A binder for this site on an anti-sigma factor antagonist from Bacteroidota faces a mixed chemical problem. The largely helical surface sets leucine, isoleucine and valine beside polar and positively charged side chains, so a partner must cover the greasy groups without stranding the polar ones away from water. Every structure and binding outcome described here is a computational prediction, and none comes from an assay.

Target sequence: MDFKIEKKDKYTEIQVMVDKLDTHIAPSLKSELVLIAGNGEKNIILDLSNARYCDSSGLSAILVANRLCKNANGVFVLSGLQTAVERLITISQLDTVLNIADDMVQAEEMLNKELDKE

Starting minibinder, 85 residues: RKFRAEVEAPEGYRATARAALTPEGKLLITVFMVPEGADAKNPDADLIATDFVPEVGKSLDVTVDVDGHTLPVRVTALTEEEANQ

Folding the sequences together gives this model.
């Protein structure tokens, strides 16, 4: 199992279950994101706490998630970045456009704050 | 070593691009796009894509997702010396 999808009360949680978010799983993740959005889910937390590596394919999937949530007037939060992945996000300057949380507790707090602004 | 990115904005869009070197030594390009008529004071780009560049000085198409469609955007990563020519 490469990733686990759980519908929660206010959001859909996606947890990457492998240590690399790369070309091997990123296309499947994008396909699932499109299905989730097509089912009317607009709030997503992507938990990357297990991933020690991400490449441009993985970043593309993250950007798809962010765009789908934005288009639906929902919220996307990226959670649990390990050091190498956090640096990739920073050098790509995606930290300026993504909601990034340290862990799932903070991610839920960030999501709830964004939902209250709606 | 410093890098710059040049982008050929697709018809109907304004675009900028940035290039940076990863810790692994790979060159990463990020494209930020907005529709041409968008408010210039919008702090967030509407459309964002990123990809690795195989070679400095060569162009590649970075695929940008636009509301269910894909749009290739031509980008080039240059050293600062090449960009100043």
């Amino acid at each position: 199992m490469d990733f686990k999808i759980e519908k929660k009360d206010k959001y859909t949680e996606i947890q990457v279950m492998v240590d690399k978010l790369d070309t091997h799983i990123a296309p499947s993740l994008k396909s699932e994101l499109v299905l989730i959005a097509g089912n009317g889910e607009k709030n997503i937390i992507l938990d990357l706490s297990n991933a020690r590596y991400c490449d441009s394919s993985g970043l593309s999937a993250i950007l798809v998630a962010n765009r789908l949530c934005k288009n639906a007037n929902g919220v996307f939060v990226l959670s649990g970045l390990q050091t190498a992945v956090e640096r990739l996000i920073t050098i790509s300057q995606l930290d300026t456009v993504l909601n990034i949380a340290d862990d799932m507790v903070q991610a839920e707090e960030m999501l709830n704050k964004e939902l209250d602004k709606e | 070593r410093k890098f710059r990115a040049e982008v050929e904005a697709p018809e109907g869009y304004r675009a900028t691009a940035r290039a940076a070197l990863t810790p692994e030594g790979k060159l990463l390009i990020t494209v930020f796009m907005v529709p041409e008529g968008a408010d210039a004071k919008n702090p967030d780009a509407d459309l964002i894509a990123t990809d690795f560049v195989p070679e400095v000085g060569k162009s590649l198409d970075v695929t940008v997702d636009v509301d269910g469609h894909t749009l290739p955007v031509r980008v080039t990563a240059l050293t600062e010396e090449e960009a100043n020519q």

Each variant is built from the parent, the best design so far, and replaces it only if the modelled interface improves. Edits always refer to the binder. The starting design has no reliable placement on the target, so its contacts are unknown.

## Variant 1

What happens with I48M/T50N, which replaces two branched residues on strand 4 with a flexible methionine and a polar asparagine?

Prediction: The modelled interface deteriorates, and the placement stays uncertain. Isoleucine and threonine both suit strands, so losing them may unsettle the sheet.

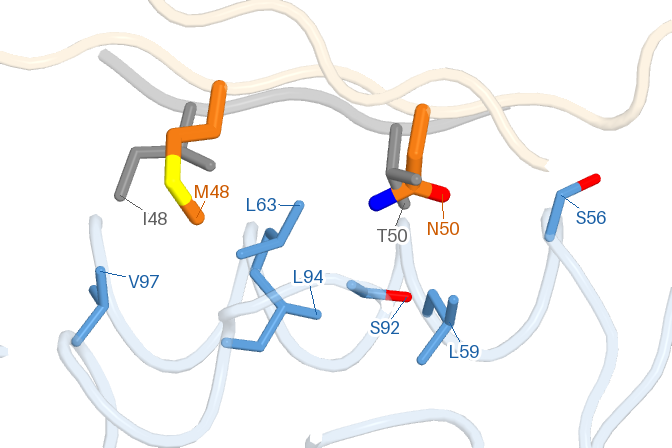
I48M/T50N, with old side chains in gray, new ones in orange, and target residues S56, L59, L63, S92, L94 and V97 in blue. Dashes in these pictures mark polar contacts in a single prediction; only those that persist from model to model count as bonds in the text.

## Variant 2

R18L/D67Q removes a positive charge from strand 2 and a negative charge from a loop. How does the design fare?

Prediction: The pair makes the modelled interface deteriorate. No dependable contacts emerge to show which edit is responsible.

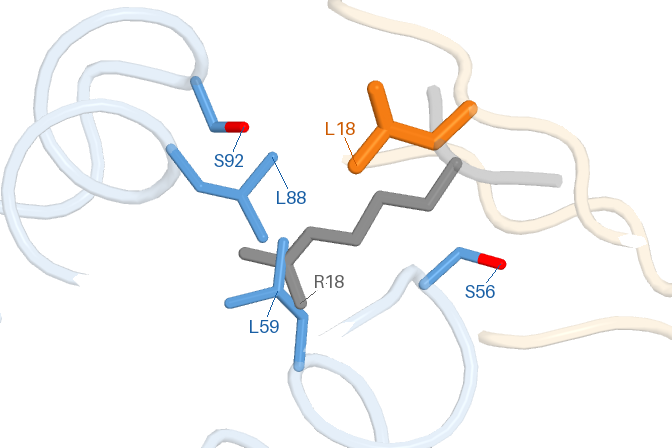
R18L near target S56, L59, L88 and S92, with the old binder overlaid on the new pose.

## Variant 3

What does R18L do alone, putting leucine on strand 2 while the binder keeps D67?

Prediction: Again the modelled interface deteriorates, so R18L is unfavorable even without D67Q. Arginine's reach or polarity may matter, but there is no trustworthy pose to confirm this.

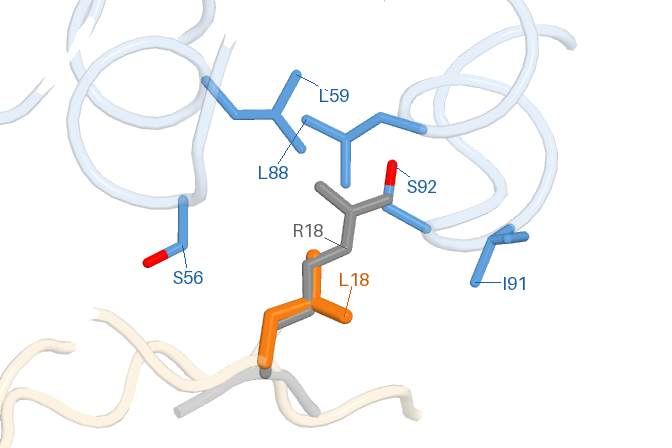
R18L near target S56, L59, L88, I91 and S92, with the old binder overlaid on the new pose.

## Variant 4

L71V shortens a hydrophobic side chain on strand 6. Does it matter?

Prediction: The modelled interface is essentially unchanged, and the parent stays. The swap is chemically mild and leaves the binder's placement unresolved.

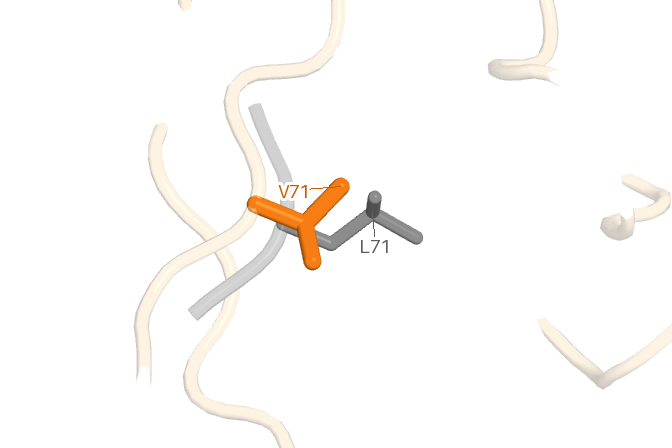
L71V, with no target residue near enough to draw.

## Variant 5

A20Y/P23I puts an aromatic ring on strand 2 and exchanges a loop proline for isoleucine. What follows?

Prediction: The modelled interface deteriorates, still without a clear pose. Crowding by tyrosine or a looser loop could be responsible, but the two cannot be separated.

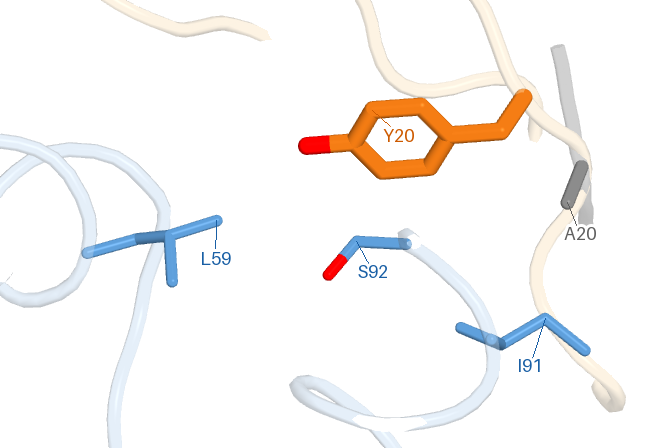
A20Y with target L59, I91 and S92.

## Variant 6

How does the binder respond to R18T/D51L, which places a short polar residue on strand 2 and makes an acidic loop position hydrophobic?

Prediction: Its modelled interface deteriorates. Two charges are lost together, and no reliable contacts explain the result.

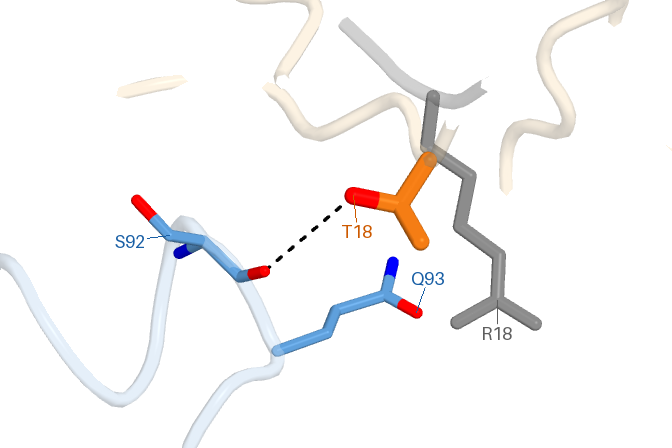
R18T with target S92 and Q93.

## Variant 7

A20L/L47Q adds a leucine to strand 2 and replaces one on strand 4 with glutamine. What is the net effect?

Prediction: The exchange leaves a poorer modelled interface and an uncertain placement. Extra bulk at position 20, shared with variant 5, may be unwelcome, or the hydrophobic L47 may be missed.

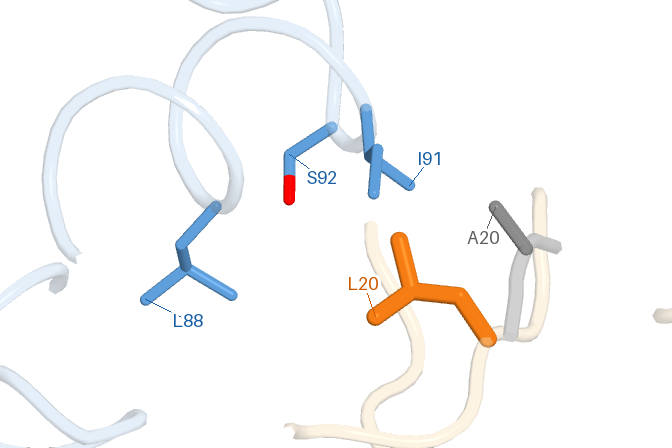
A20L with target L88, I91 and S92.

## Variant 8

What comes of R18N/D46A, which trades opposite charges on strands 2 and 4 for smaller, neutral residues?

Prediction: The modelled interface holds level, with no settled pose, and neither edit is kept. Losing R18 is therefore not always costly, perhaps because this pair preserves the net charge.

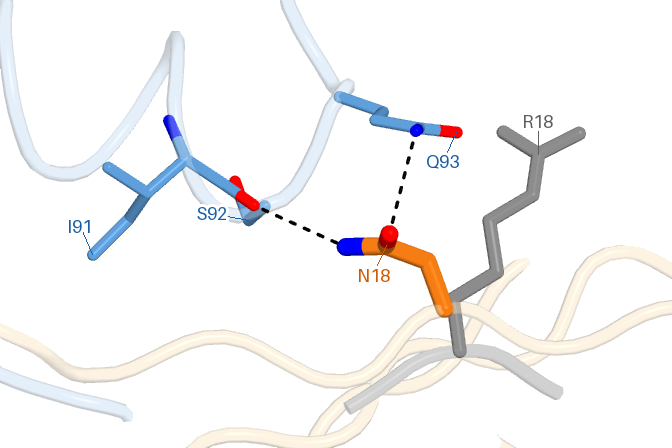
R18N with target I91, S92 and Q93.

## Variant 9

L28N replaces a strand 3 leucine with a polar amide of similar size. Which way does the design move?

Prediction: The modelled interface deteriorates. Contacts remain unknown, though asparagine is both less hydrophobic and less suited to a strand, and either could matter.

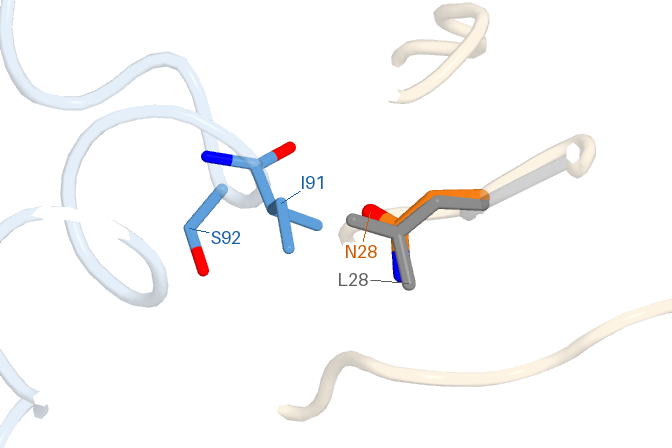
L28N near target I91 and S92, with the old binder superposed on the new pose.

## Variant 10

R18H/D46Y puts rings in place of charged side chains on strands 2 and 4. How does this compare with the parent?

Prediction: With both rings present, the modelled interface deteriorates. Smaller residues were tolerated here in variant 8, so shape may matter, but the pose is too uncertain to say.

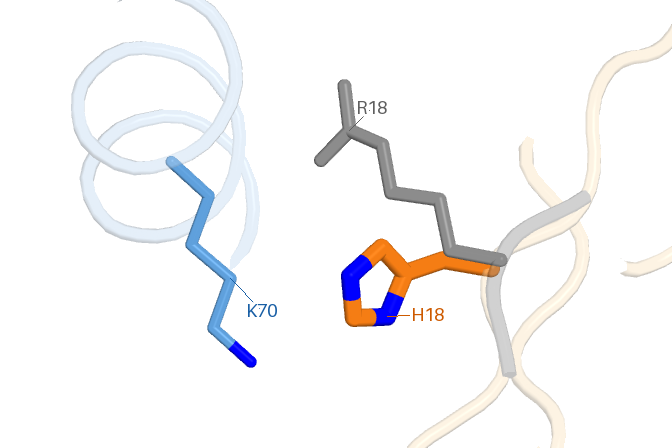
R18H near target K70, with the old binder superposed on the new pose.

## Variant 11

What if D46W alone replaces the strand 4 aspartate with a large tryptophan?

Prediction: Little changes in the modelled interface, and the edit is dropped. Bulk at position 46 carries no evident penalty in a binder that still lacks a defined placement.

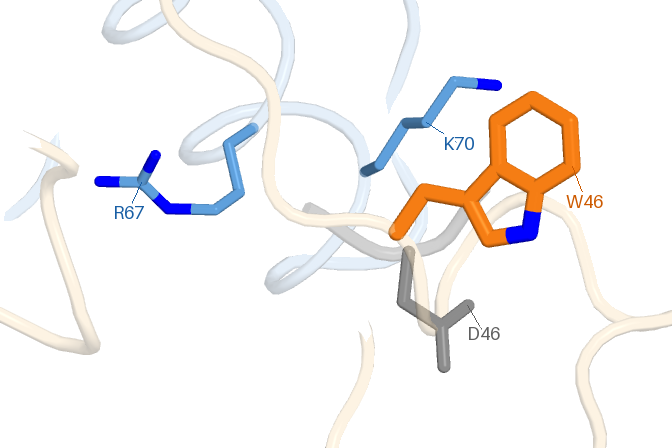
D46W with target R67 and K70.

## Variant 12

I48T/F52I makes strand 4 more polar and swaps a loop phenylalanine for an aliphatic residue. What results?

Prediction: The modelled interface stays about the same, so the parent stands. Threonine retains branching and isoleucine retains hydrophobicity, which may soften the changes, though no firm pose supports this.

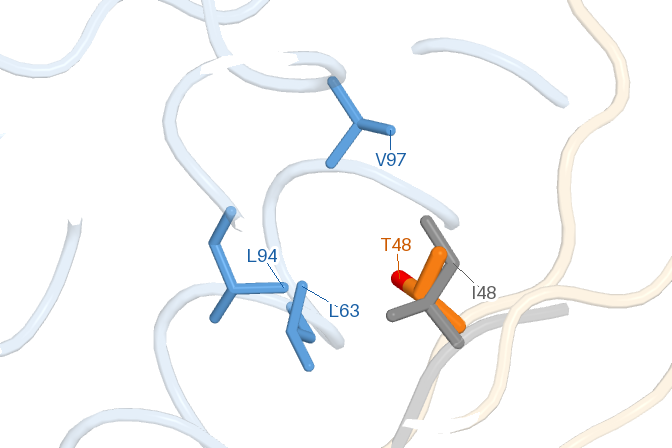
I48T with target L63, L94 and V97.

## Variant 13

How does L28T fare, bringing a small, polar residue that suits strands to strand 3?

Prediction: The modelled interface deteriorates, and the pose remains doubtful. Since threonine and asparagine both do worse than leucine, lost hydrophobicity is a likelier cause than strand preference.

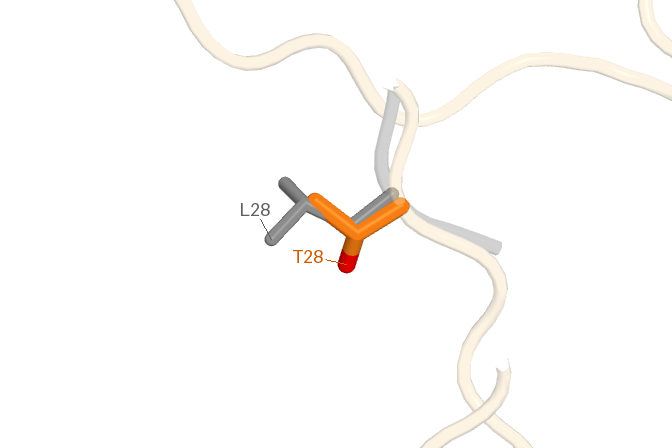
L28T, with the old binder overlaid on the new pose and no target residue close enough to show.

## Variant 14

R18E/D51L reverses a charge on strand 2 and replaces a loop aspartate with leucine. What is the outcome?

Prediction: Here the modelled interface deteriorates, with no dependable contacts to explain why. D51L also appears in variant 6 but never alone, so the charge reversal cannot be singled out.

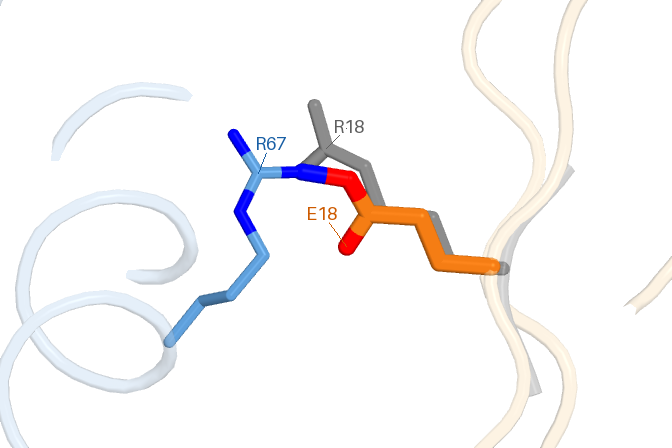
R18E near target R67, with the old binder overlaid on the new pose.

## Variant 15

What does L28F do by placing a larger, aromatic side chain on strand 3?

Prediction: The modelled interface is about as good as before, and leucine stays. Although the placement is still unclear, the edits at position 28 together suggest that hydrophobic character matters more than exact shape.

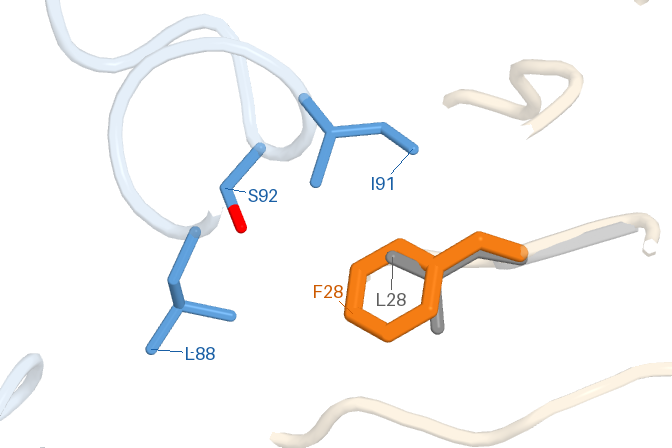
L28F near target L88, I91 and S92, with the old binder superposed on the new pose.

## Variant 16

D67T exchanges a binder loop's carboxylate for a neutral hydroxyl side chain. Does the design shift?

Prediction: There is no appreciable change in the modelled interface, and no clear pose appears. This charge seems to matter little, and the starting design remains the parent.

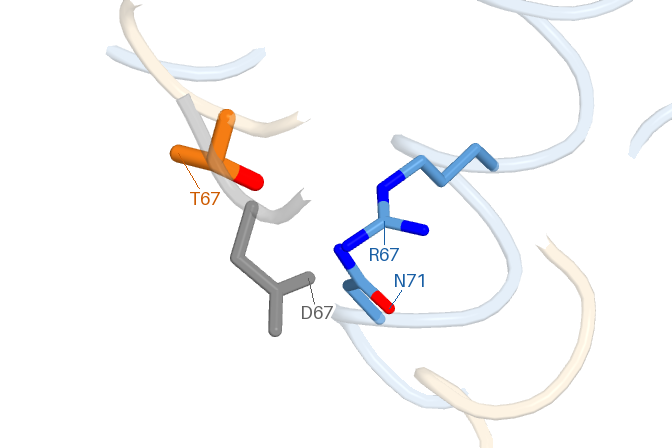
D67T with target R67 and N71.

## Variant 17

F52K replaces a loop phenylalanine with a flexible, positively charged lysine. How does the design respond?

Prediction: The modelled interface improves greatly, and this variant becomes the parent. The binder now has a credible placement, yet K52 makes no consistent contact with the target, so direct contacts do not explain the gain.

One possibility is that a hydrophobic residue here encourages competing placements or loop shapes, whereas lysine prefers to face water. That would fit variant 12, where isoleucine, alongside I48T, brings no gain.

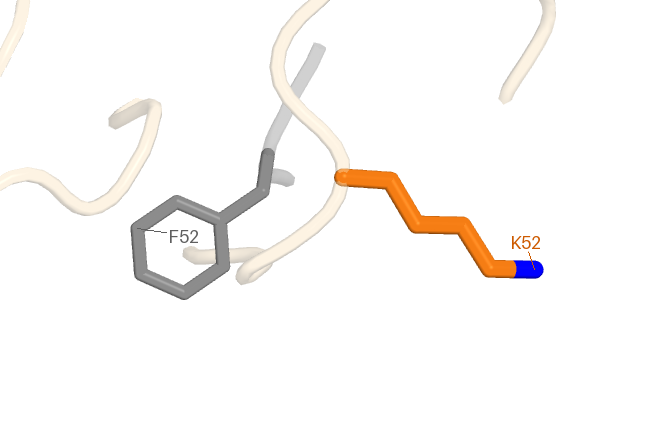
F52K, with the old binder overlaid on the new pose and no target residue within drawing range.

## Variant 18

In the parent, F32 on strand 3 rests against target Q93 and V97. What happens when F32L trades its ring for a smaller hydrophobic group?

Prediction: The modelled interface is much the same, and F32 is retained. L32 still meets target V97 but no longer Q93. Elsewhere, binder E24 gains a hydrogen bond and packing with target Y53, and binder A45 settles against V97. Binder P43 loses its contact with V97, and binder L47 its contact with target S56. These gains and losses plausibly cancel.

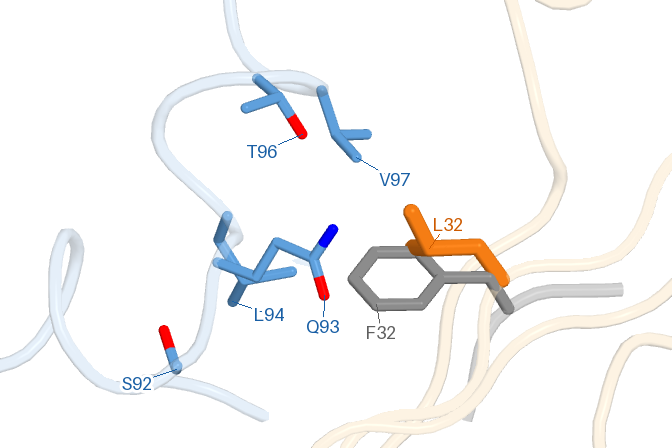
F32L with target S92, Q93, L94, T96 and V97.

## Variant 19

On strand 4, binder D44 forms a salt bridge with target K70, while binder A45 only grazes target L63, R67 and L94. What follows from D44K/A45V, which reverses the charge and enlarges its neighbor?

Prediction: The modelled interface improves, and both edits are kept. The salt bridge disappears, leaving K44 in light contact with target N71. V45 brushes the same target residues as alanine, plus V97.

Binder N42 exchanges a backbone hydrogen bond with target K70 for another hydrogen bond to that residue, and binder E24 gains packing and a hydrogen bond with target Y53. Packing is lost between binder L47 and target S56, and between binder D67 and target R67.

Valine may suit the strand and its hydrophobic surroundings, while N42 may keep K70 satisfied, but neither edit is tested alone. The Y53 contacts also arise in variant 18 without a net gain, so they may not be the whole explanation.

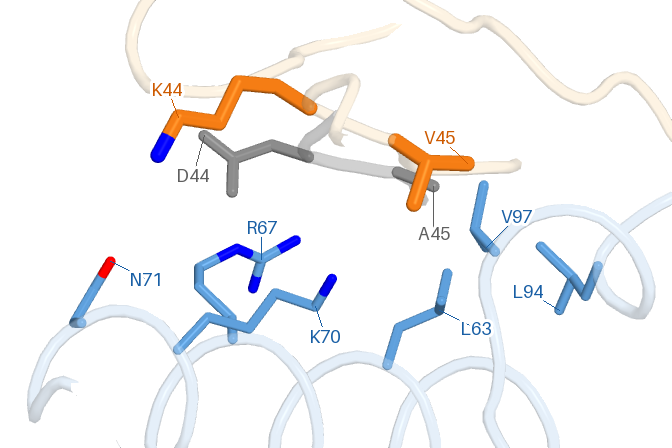
D44K/A45V with target L63, R67, K70, N71, L94 and V97.

## What the target asks of a binder

The best design is variant 19, carrying D44K/A45V/F52K. Its modelled interface is far better than that of the starting design and is predicted with confidence.

Final sequence: RKFRAEVEAPEGYRATARAALTPEGKLLITVFMVPEGADAKNPKVDLIATDKVPEVGKSLDVTVDVDGHTLPVRVTALTEEEANQ

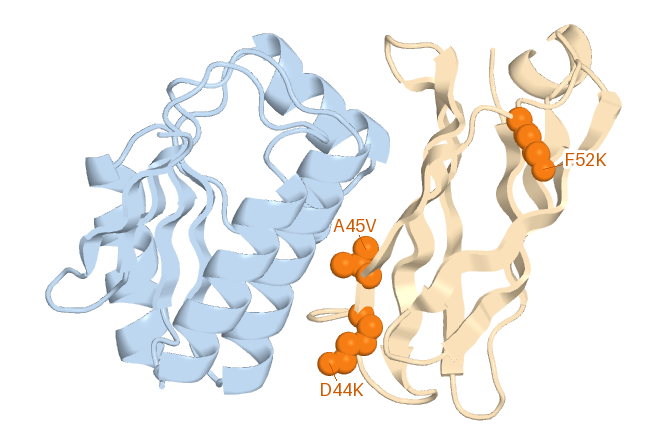
The final complex, with the target in pale blue, the binder in pale orange and the side chains changed by D44K/A45V/F52K as orange spheres.

The predictions favor hydrophobic side chains on and around binder strands 3 and 4. L47 covers target L59 and L63, P43 meets target V97, and F32 lies against target Q93 and V97, with leucine serving about equally well at position 32. Binder L28 rests on target S92. In the starting background, this position tolerates phenylalanine but fares worse with asparagine or threonine.

Around this patch, the predicted interface pairs polar groups. Binder D46 forms a salt bridge with target R67, while binder N42, E24 and T30 hydrogen-bond to target K70, Y53 and the S92 backbone, respectively. Binder R18 lays its long side chain against target Q93. D46 is edited only before a clear pose exists, so the value of its salt bridge remains untested.

The predictions also favor lysine over phenylalanine at loop position 52, despite its lack of a steady target contact, and K44 together with V45. They argue against leucine at position 18 and small polar residues at 28. More tentatively, because the evidence comes from paired edits, they discourage added bulk at 20, glutamine at 47 and leucine at 51.